# Antibody variants against the ribonuclease B0R6T4

The target was UniProt B0R6T4, a protein of the ribonuclease HII family. Its binding site combined loops of mixed polar and hydrophobic character with helices bearing several arginines. The binder was an antibody Fv, a pair of heavy and light variable domains.

Target sequence: MARFGVDEAGKGPVLGSMFAAAVAGDPAAVPDGVADSKRLSADRRAELDDRVRASMRVGVAEVPVDRIDDPETDMNTLTVAAQADALGRVVADGMAGYVDAGDVNEQRFGRRVANRVAADVAVTAEHGADDEYDLVAAASIVAKVARDAHVDALAAAFDADIGSGYPSDSTTREFLAAYVREHGELPECARASWQTSRDALGAAEQSALDEF

Starting binder: VH: EVQLVESGGGLVKPGGSLRLSCAASGESFSSAWMSWVRQAPGKGLEWVGRIKSKYDKETTDYAAPVQGRFTISRDDSKNTLYLQMNSLKTEDTAVYYCTTEWREDSGYYFDKWGQGTLVTVSS VL: DVQMTQSPSSLSASVGDRVTITCRASQGISSALAWYQQRPGKAPNLLIGDASSLESGVPSRFSGSGSGTDFTLTISTLQPEDFATYYCQQANSFPLTFGQGTKVEIK

The two are predicted to dock like this:
Amino acid sequence: MARFGVDEAGKGPVLGSMFAAAVAGDPAAVPDGVADSKRLSADRRAELDDRVRASMRVGVAEVPVDRIDDPETDMNTLTVAAQADALGRVVADGMAGYVDAGDVNEQRFGRRVANRVAADVAVTAEHGADDEYDLVAAASIVAKVARDAHVDALAAAFDADIGSGYPSDSTTREFLAAYVREHGELPECARASWQTSRDALGAAEQSALDEF
Amino acid sequence: EVQLVESGGGLVKPGGSLRLSCAASGESFSSAWMSWVRQAPGKGLEWVGRIKSKYDKETTDYAAPVQGRFTISRDDSKNTLYLQMNSLKTEDTAVYYCTTEWREDSGYYFDKWGQGTLVTVSS
Amino acid sequence: DVQMTQSPSSLSASVGDRVTITCRASQGISSALAWYQQRPGKAPNLLIGDASSLESGVPSRFSGSGSGTDFTLTISTLQPEDFATYYCQQANSFPLTFGQGTKVEIK
């Protein structure tokens, strides 16, 4: 019986897009090893992603920086929309499955996702669903690999080491600081509404004042 | 499931200060928008203010009667919401509830509620 | 600010009765309205969001309707556990505001 799993990656970074992924198919066809996804190297995740895509139906949705920075929406709504978009690419009427809950109210999150999918589907949302259901773990891998590829493309475009794109990554913060010092503005890939971006702008302004 | 527990209420004189805490248990506190709602004894509910998640800039909004006197903050590493109340007035006497705020298609609603903590402002 | 007016302020009814509580907004709020139940000595509990969307676990005897400025909470067959105070809340614009409450007492 075909089922589905959905997850997202890239909610917290200061650089780049968020991604949602949906994986649909027979749960028995899910590749071995998806349950250990949290401890996998990027290379191992890419290998599992290839196997998931070879044996399962896969949908991916991207939420770019300009949507994340839009003050008329919010991250929880964007997460619902992204998961529903990814899911809608792979489901048919009568399918059932699990999504990783992106908000504190699991049942409401699941209802919002289901309401945005055109097919008649049964969605169960749970916190930590990627730890409980192999299809959600597979979706987690696909979303993370899409995010990793996006970060690699950004690094190539800027001809720079940008780190992981997370605020806690010193390479990411150093990239932001250097870019703002050199150009007087944030790179297009930076989420301007994040505190890390505001801090980089503030630090560059202060350094300019101190020099003059 | 998220559980919310308020603490820090008590008796305070007009002009005084008090800090309330709301301890959250369960997952996804960092994704939650959080609000404070108060209820004066024998009266109805009044929204006090809110703070958005870190993913939405932790911006705050306040009801007019408390603007400039109350400050909402959060510490996601401790799963804790705070309400700093300064320049307290007798009309601030109420049970204070912390809530999770949820956005639906058309609006903002209060999903999970703590048990409340009583603040009494009296000479 | 959007002012919310509930009617009636209190009512008494028998088990099995159909009970209707109304809520009026001082300006249009589309469908951005919630209903809460507060039992004596307890925190409020969300019943209905988005004017008519019943929260999970809320009995089907509860229903909500309306849009714009006029909204209704209906309890189709009142049960003993339904005695409580009910509040509406406009969810459209800040500050978020509540009605004054309707106390429902069982005869």

All structures and binding outcomes described here were computed, not measured. Binder residues carry H: for the heavy chain or L: for the light chain, and target residues have no prefix. Numbering runs sequentially along each chain rather than following an antibody scheme. Each design was built on and compared with the current lead, initially the starting binder.

## 1. H:arginine 103 to threonine

For this binder, changing H:arginine 103 to threonine was predicted to hinder binding, and the change was dropped. From CDR-H3, the third heavy-chain binding loop, the arginine had formed a salt bridge with Asp74 and a hydrogen bond to the Glu72 backbone. Short, neutral threonine probably could not replace these, although the variant could not be placed reliably on the target.

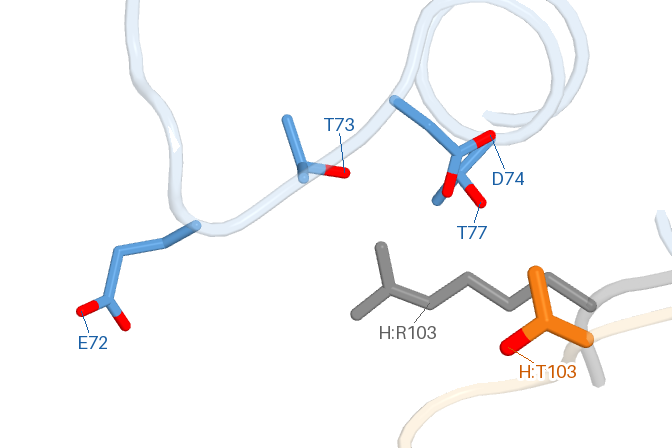
H:arginine 103 to threonine near Glu72, Thr73 and Asp74, with the old side chain gray, the new one orange and target residues blue. Each close-up shows one of several predicted models, with close polar atoms joined by dashes; the text goes by what most predictions agree on, which may be fewer bonds.

## 2. H:glutamate 27 to asparagine

With H:glutamate 27 to asparagine included, the binder was expected to track the current lead closely, so the lead stood. Both side chains rested against His127 from CDR-H1. Elsewhere, H:Ser28 lost touch with Val104 and H:Arg103 lost its bond to Glu72. The negative charge at H:27 apparently contributed little.

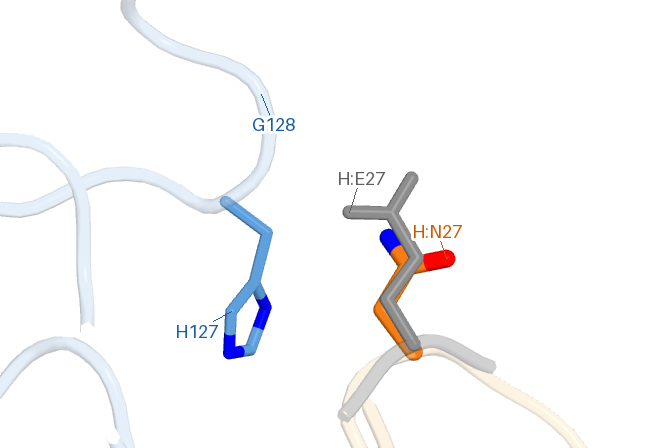
H:glutamate 27 to asparagine, beside His127 and Gly128.

## 3. H:glutamate 27 to tryptophan

With H:glutamate 27 changed to tryptophan, the binder was predicted to hold the target far more avidly, and it became the current lead. Glutamate had contacted only His127, whereas tryptophan lay against Val104 as well. Its broad ring plausibly buried more nonpolar surface, outweighing the loss of H:Ser28's contacts with Val104 and His127 and of H:Trp102's contact with Asp103.

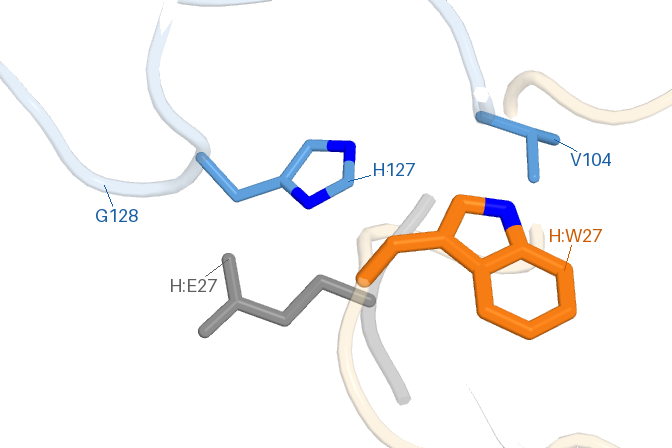
H:glutamate 27 to tryptophan, with Val104, His127 and Gly128.

## 4. H:serine 31 to leucine and H:threonine 100 to tryptophan

Changing H:serine 31 to leucine and H:threonine 100 to tryptophan probably hindered modelled binding, and neither change was kept. Leucine, in CDR-H1, preserved the backbone hydrogen bond to Asn76 and added contact with Gly102 and Asp103. Tryptophan, in CDR-H3, met Val104 as threonine had.

Meanwhile, the salt bridges from H:Glu104 to Arg111 and from H:Asp111 to Arg108 disappeared. The added bulk may have disturbed the fit, but neither change could be blamed individually.

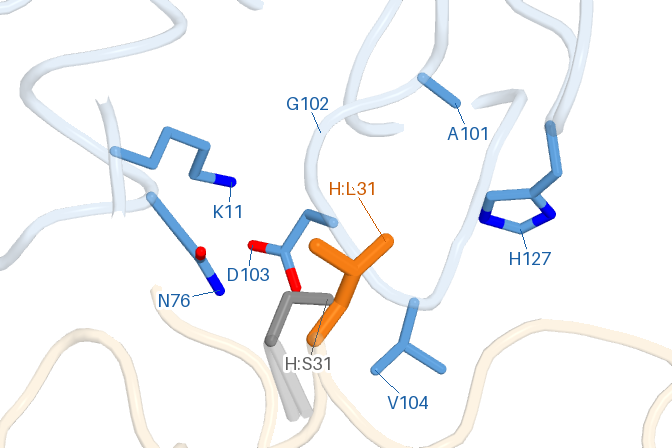
H:serine 31 to leucine, near Lys11, Asn76, Gly102 and Asp103.

## 5. H:serine 31 to histidine

As long as it carried H:serine 31 to histidine, the binder was expected to fall far short of the current lead, so serine stayed. Histidine retained the backbone bond to Asn76, hydrogen-bonded to Lys11 and pressed against Gly102 and Asp103. However, both H:Trp27 and H:Thr100 lost contact with Val104. A bulky residue here may have gained local contacts at the expense of more valuable hydrophobic packing.

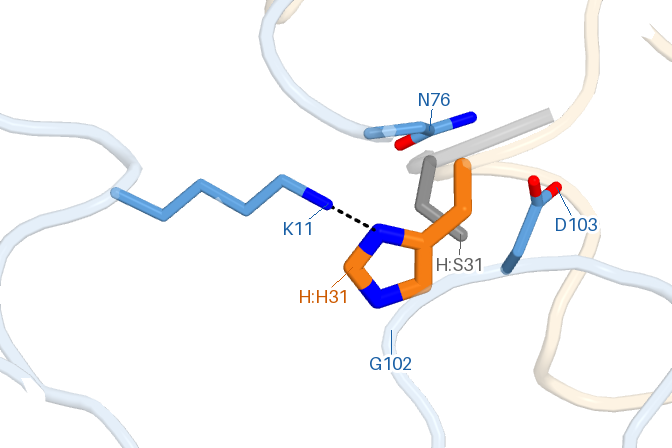
H:serine 31 to histidine, among Lys11, Asn76, Gly102 and Asp103.

## 6. H:alanine 32 to methionine and H:arginine 103 to isoleucine

With H:alanine 32 to methionine and H:arginine 103 to isoleucine, the binder was predicted to bind far less avidly, and both changes were discarded. The CDR-H1 alanine had made no consistent contact, while the arginine had engaged Glu72 and Asp74. No dependable bound structure emerged. Losing the arginine was a plausible cause, as in design 1, but methionine could also have contributed.

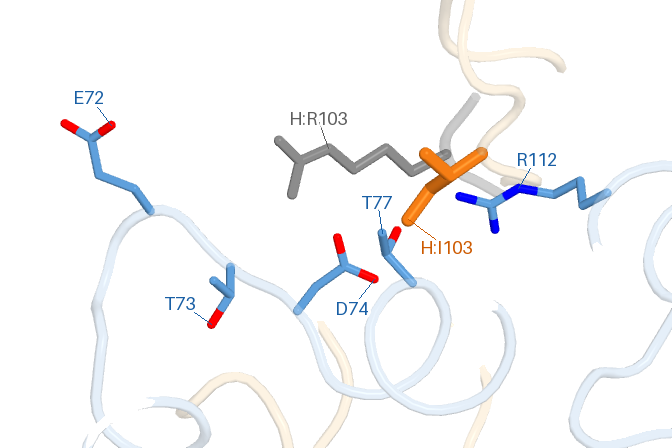
H:arginine 103 to isoleucine, with Glu72, Thr73, Asp74 and Arg112.

## 7. H:serine 31 to aspartate and H:lysine 112 to tyrosine

Together, H:serine 31 to aspartate and H:lysine 112 to tyrosine helped predicted binding, and both entered the current lead. Aspartate kept the backbone bond to Asn76, touched Gly102 and formed a salt bridge with Lys11. In CDR-H3, lysine had only grazed Val104, whereas tyrosine settled against Val104 and Asn105. The salt bridge from L:Glu55 to Arg108 was lost.

A compact acid facing a lysine and a ring covering a valine both made chemical sense, but their contributions could not be separated.

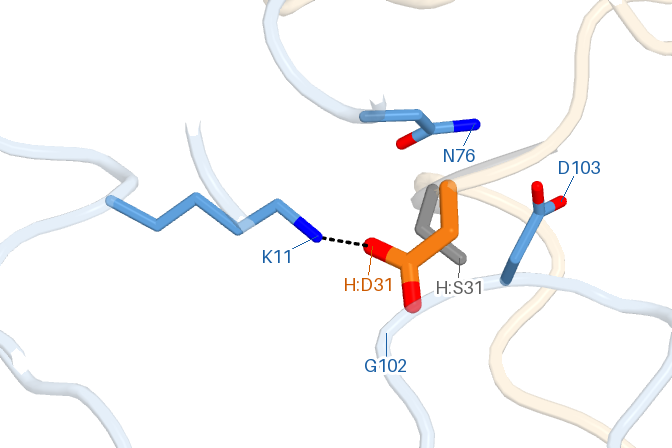
H:serine 31 to aspartate, beside Lys11, Asn76, Gly102 and Asp103.

## 8. H:lysine 57 to glycine

Once H:lysine 57 to glycine was included, the binder was expected to outbind the current lead, and it took over. The CDR-H2 lysine had touched Ser193 but held its positive charge near Arg198. Glycine instead hydrogen-bonded to Arg198 through its backbone, and H:Tyr55 gained packing and a backbone bond with Trp194. Relief of charge repulsion was a likely explanation.

Elsewhere, H:Arg103 exchanged its Asp74 salt bridge for a bond to the Thr73 backbone, suggesting that this bridge was dispensable.

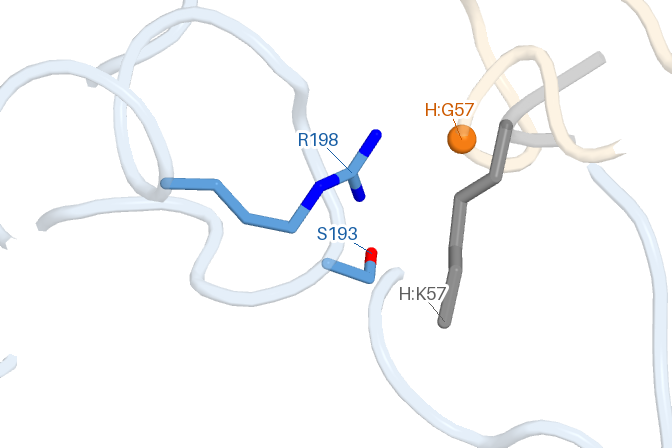
H:lysine 57 to glycine, near Ser193 and Arg198.

## 9. H:tryptophan 33 to arginine

With H:tryptophan 33 changed to arginine, the modelled binder bound far less avidly, and the current lead stood. The CDR-H1 tryptophan had lain against Asp74. Arginine formed salt bridges with Asp74 and Asp103, while H:Tyr55 lost its bond to Trp194 and H:Glu104 its bridge to Arg112. The contacts did not readily explain so large a drop, though the rigid ring may have supported the surrounding loops.

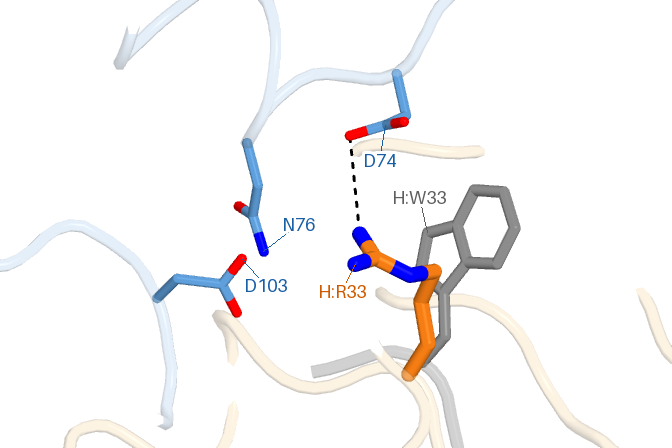
H:tryptophan 33 to arginine, with Asp74, Asn76 and Asp103.

## 10. H:serine 28 to arginine

For this binder, H:serine 28 to arginine slightly hindered computed binding and was left out. The CDR-H1 serine had lacked a lasting partner on the target. Arginine reached Glu8 to form a salt bridge, but also approached the positive Lys11. That repulsion, along with lost contacts at H:Trp33 and H:Tyr55, may have outweighed the attraction.

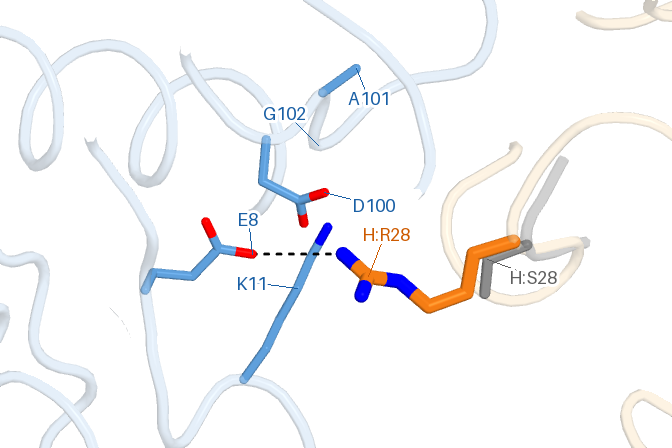
H:serine 28 to arginine, near Glu8, Lys11 and Asp100.

## 11. L:glycine 49 to histidine

Carrying L:glycine 49 to histidine, the binder was expected to outbind the current lead slightly, and the change was kept. This framework position went from no stable target contact to brushing Arg111. H:Asp111 also regained a hydrogen bond to Asn105 that it had lost in design 8. With so little direct contact, the benefit may have been indirect.

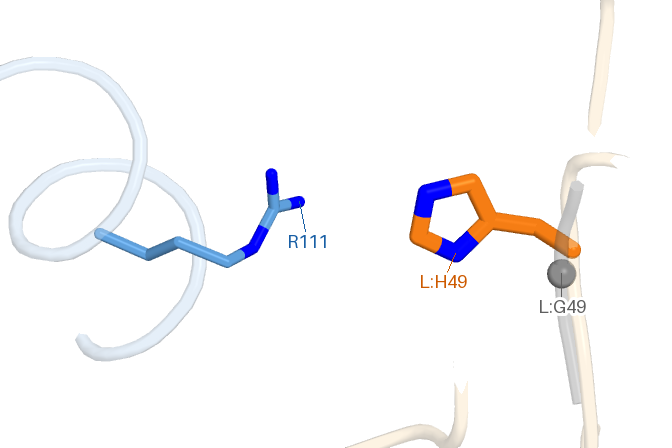
L:glycine 49 to histidine, beside Arg111.

## 12. H:tryptophan 33 to arginine

With H:tryptophan 33 to arginine, now alongside L:His49, the binder was again predicted to bind far less avidly, so tryptophan remained. Arginine replaced packing against Asp74 with a salt bridge. H:Tyr55 once more lost its bond to Trp194, and H:Glu104 lost its Arg111 bridge and its packing against Arg112. The repeat suggested that a complementary charge could not substitute for the ring's shape.

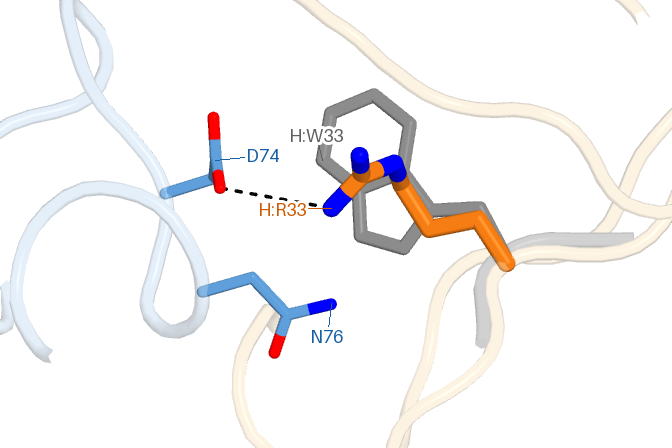
H:tryptophan 33 to arginine, next to Asp74 and Asn76.

## 13. H:glutamate 104 to aspartate and H:tyrosine 112 to methionine

Combining H:glutamate 104 to aspartate with H:tyrosine 112 to methionine hindered predicted binding, and neither was retained. The CDR-H3 glutamate had formed salt bridges with Arg111 and Arg112, but aspartate, one carbon shorter, scarcely reached Arg112. Methionine did not maintain tyrosine's contacts with Val104 and Asn105, and H:Trp27 and H:Thr100 also came away from Val104. Shorter reach, lost packing or both could have been responsible.

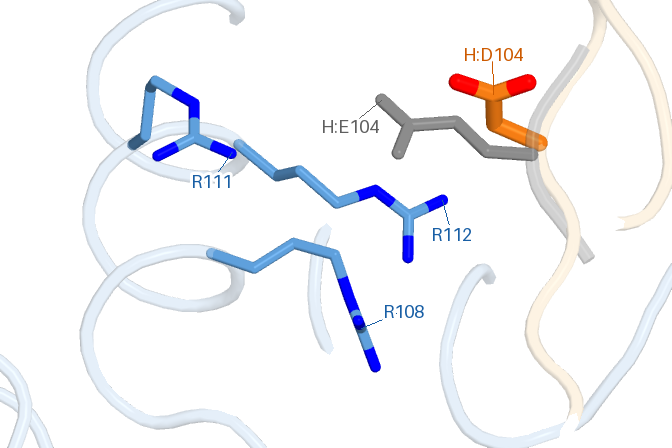
H:glutamate 104 to aspartate, with Arg108, Arg111 and Arg112.

## 14. H:glycine 57 to glutamine

With H:glycine 57 changed to glutamine, the binder was predicted to bind much as before, and glycine stayed. The backbone bond to Arg198 gave way to packing against Ser193 and Trp194 and a bond to the Gln195 backbone, while H:Tyr55 lost its hold on Trp194. That such different neutral residues fared alike suggested that removing lysine's charge had mattered more than glycine's small size.

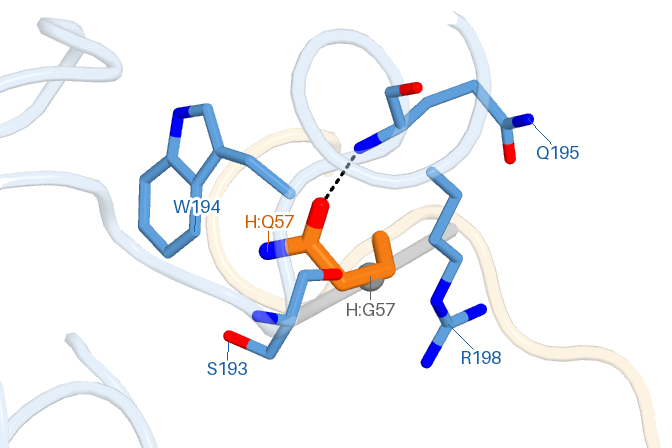
H:glycine 57 to glutamine, among Ser193, Trp194, Gln195 and Arg198.

## What the target wants from a binder

Design 11 was the best overall, with a confidently modelled interface and far better predicted binding than the start. It carried the new residues H:Trp27, H:Asp31, H:Gly57, H:Tyr112 and L:His49.

Final binder: VH: EVQLVESGGGLVKPGGSLRLSCAASGWSFSDAWMSWVRQAPGKGLEWVGRIKSKYDGETTDYAAPVQGRFTISRDDSKNTLYLQMNSLKTEDTAVYYCTTEWREDSGYYFDYWGQGTLVTVSS VL: DVQMTQSPSSLSASVGDRVTITCRASQGISSALAWYQQRPGKAPNLLIHDASSLESGVPSRFSGSGSGTDFTLTISTLQPEDFATYYCQQANSFPLTFGQGTKVEIK

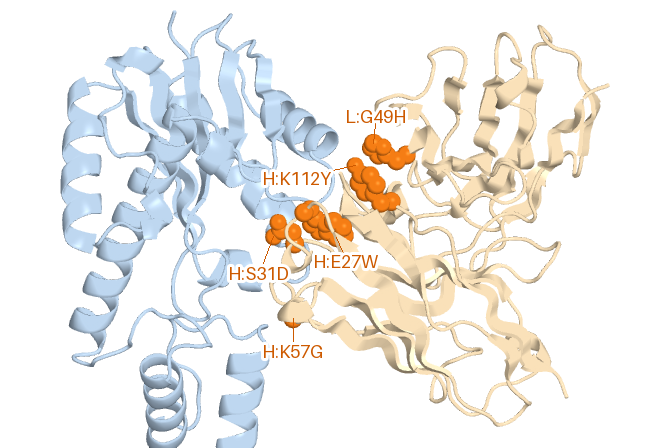
The whole final complex, with the target pale blue, the binder pale orange and side chains that differ from the start as orange spheres.

The predictions favored an interface carried mostly by the heavy chain. Around Val104, they preferred a large aromatic at H:27 that also covered His127, accompanied by H:Val2, H:Thr100 and H:Tyr112. Acids faced the target's positive residues: compact H:Asp31 at Lys11, longer H:Glu104 at Arg111 and Arg112, and H:Asp111 at Arg108. Support for H:Asp31, H:Glu104 and H:Tyr112 came only from paired changes, and H:Asp111 was never varied.

Along the loop from Glu72 to Asp74, the predictions favored keeping the ring of H:Trp33 and the long, hydrogen-bonding side chain of H:Arg103. They also preferred a neutral residue at H:57 near Arg198 and, slightly, histidine at L:49. They disfavored bulky residues at H:31, arginine at H:33, positive charges beside Lys11 or Arg198, and new contacts gained at the cost of packing around Val104.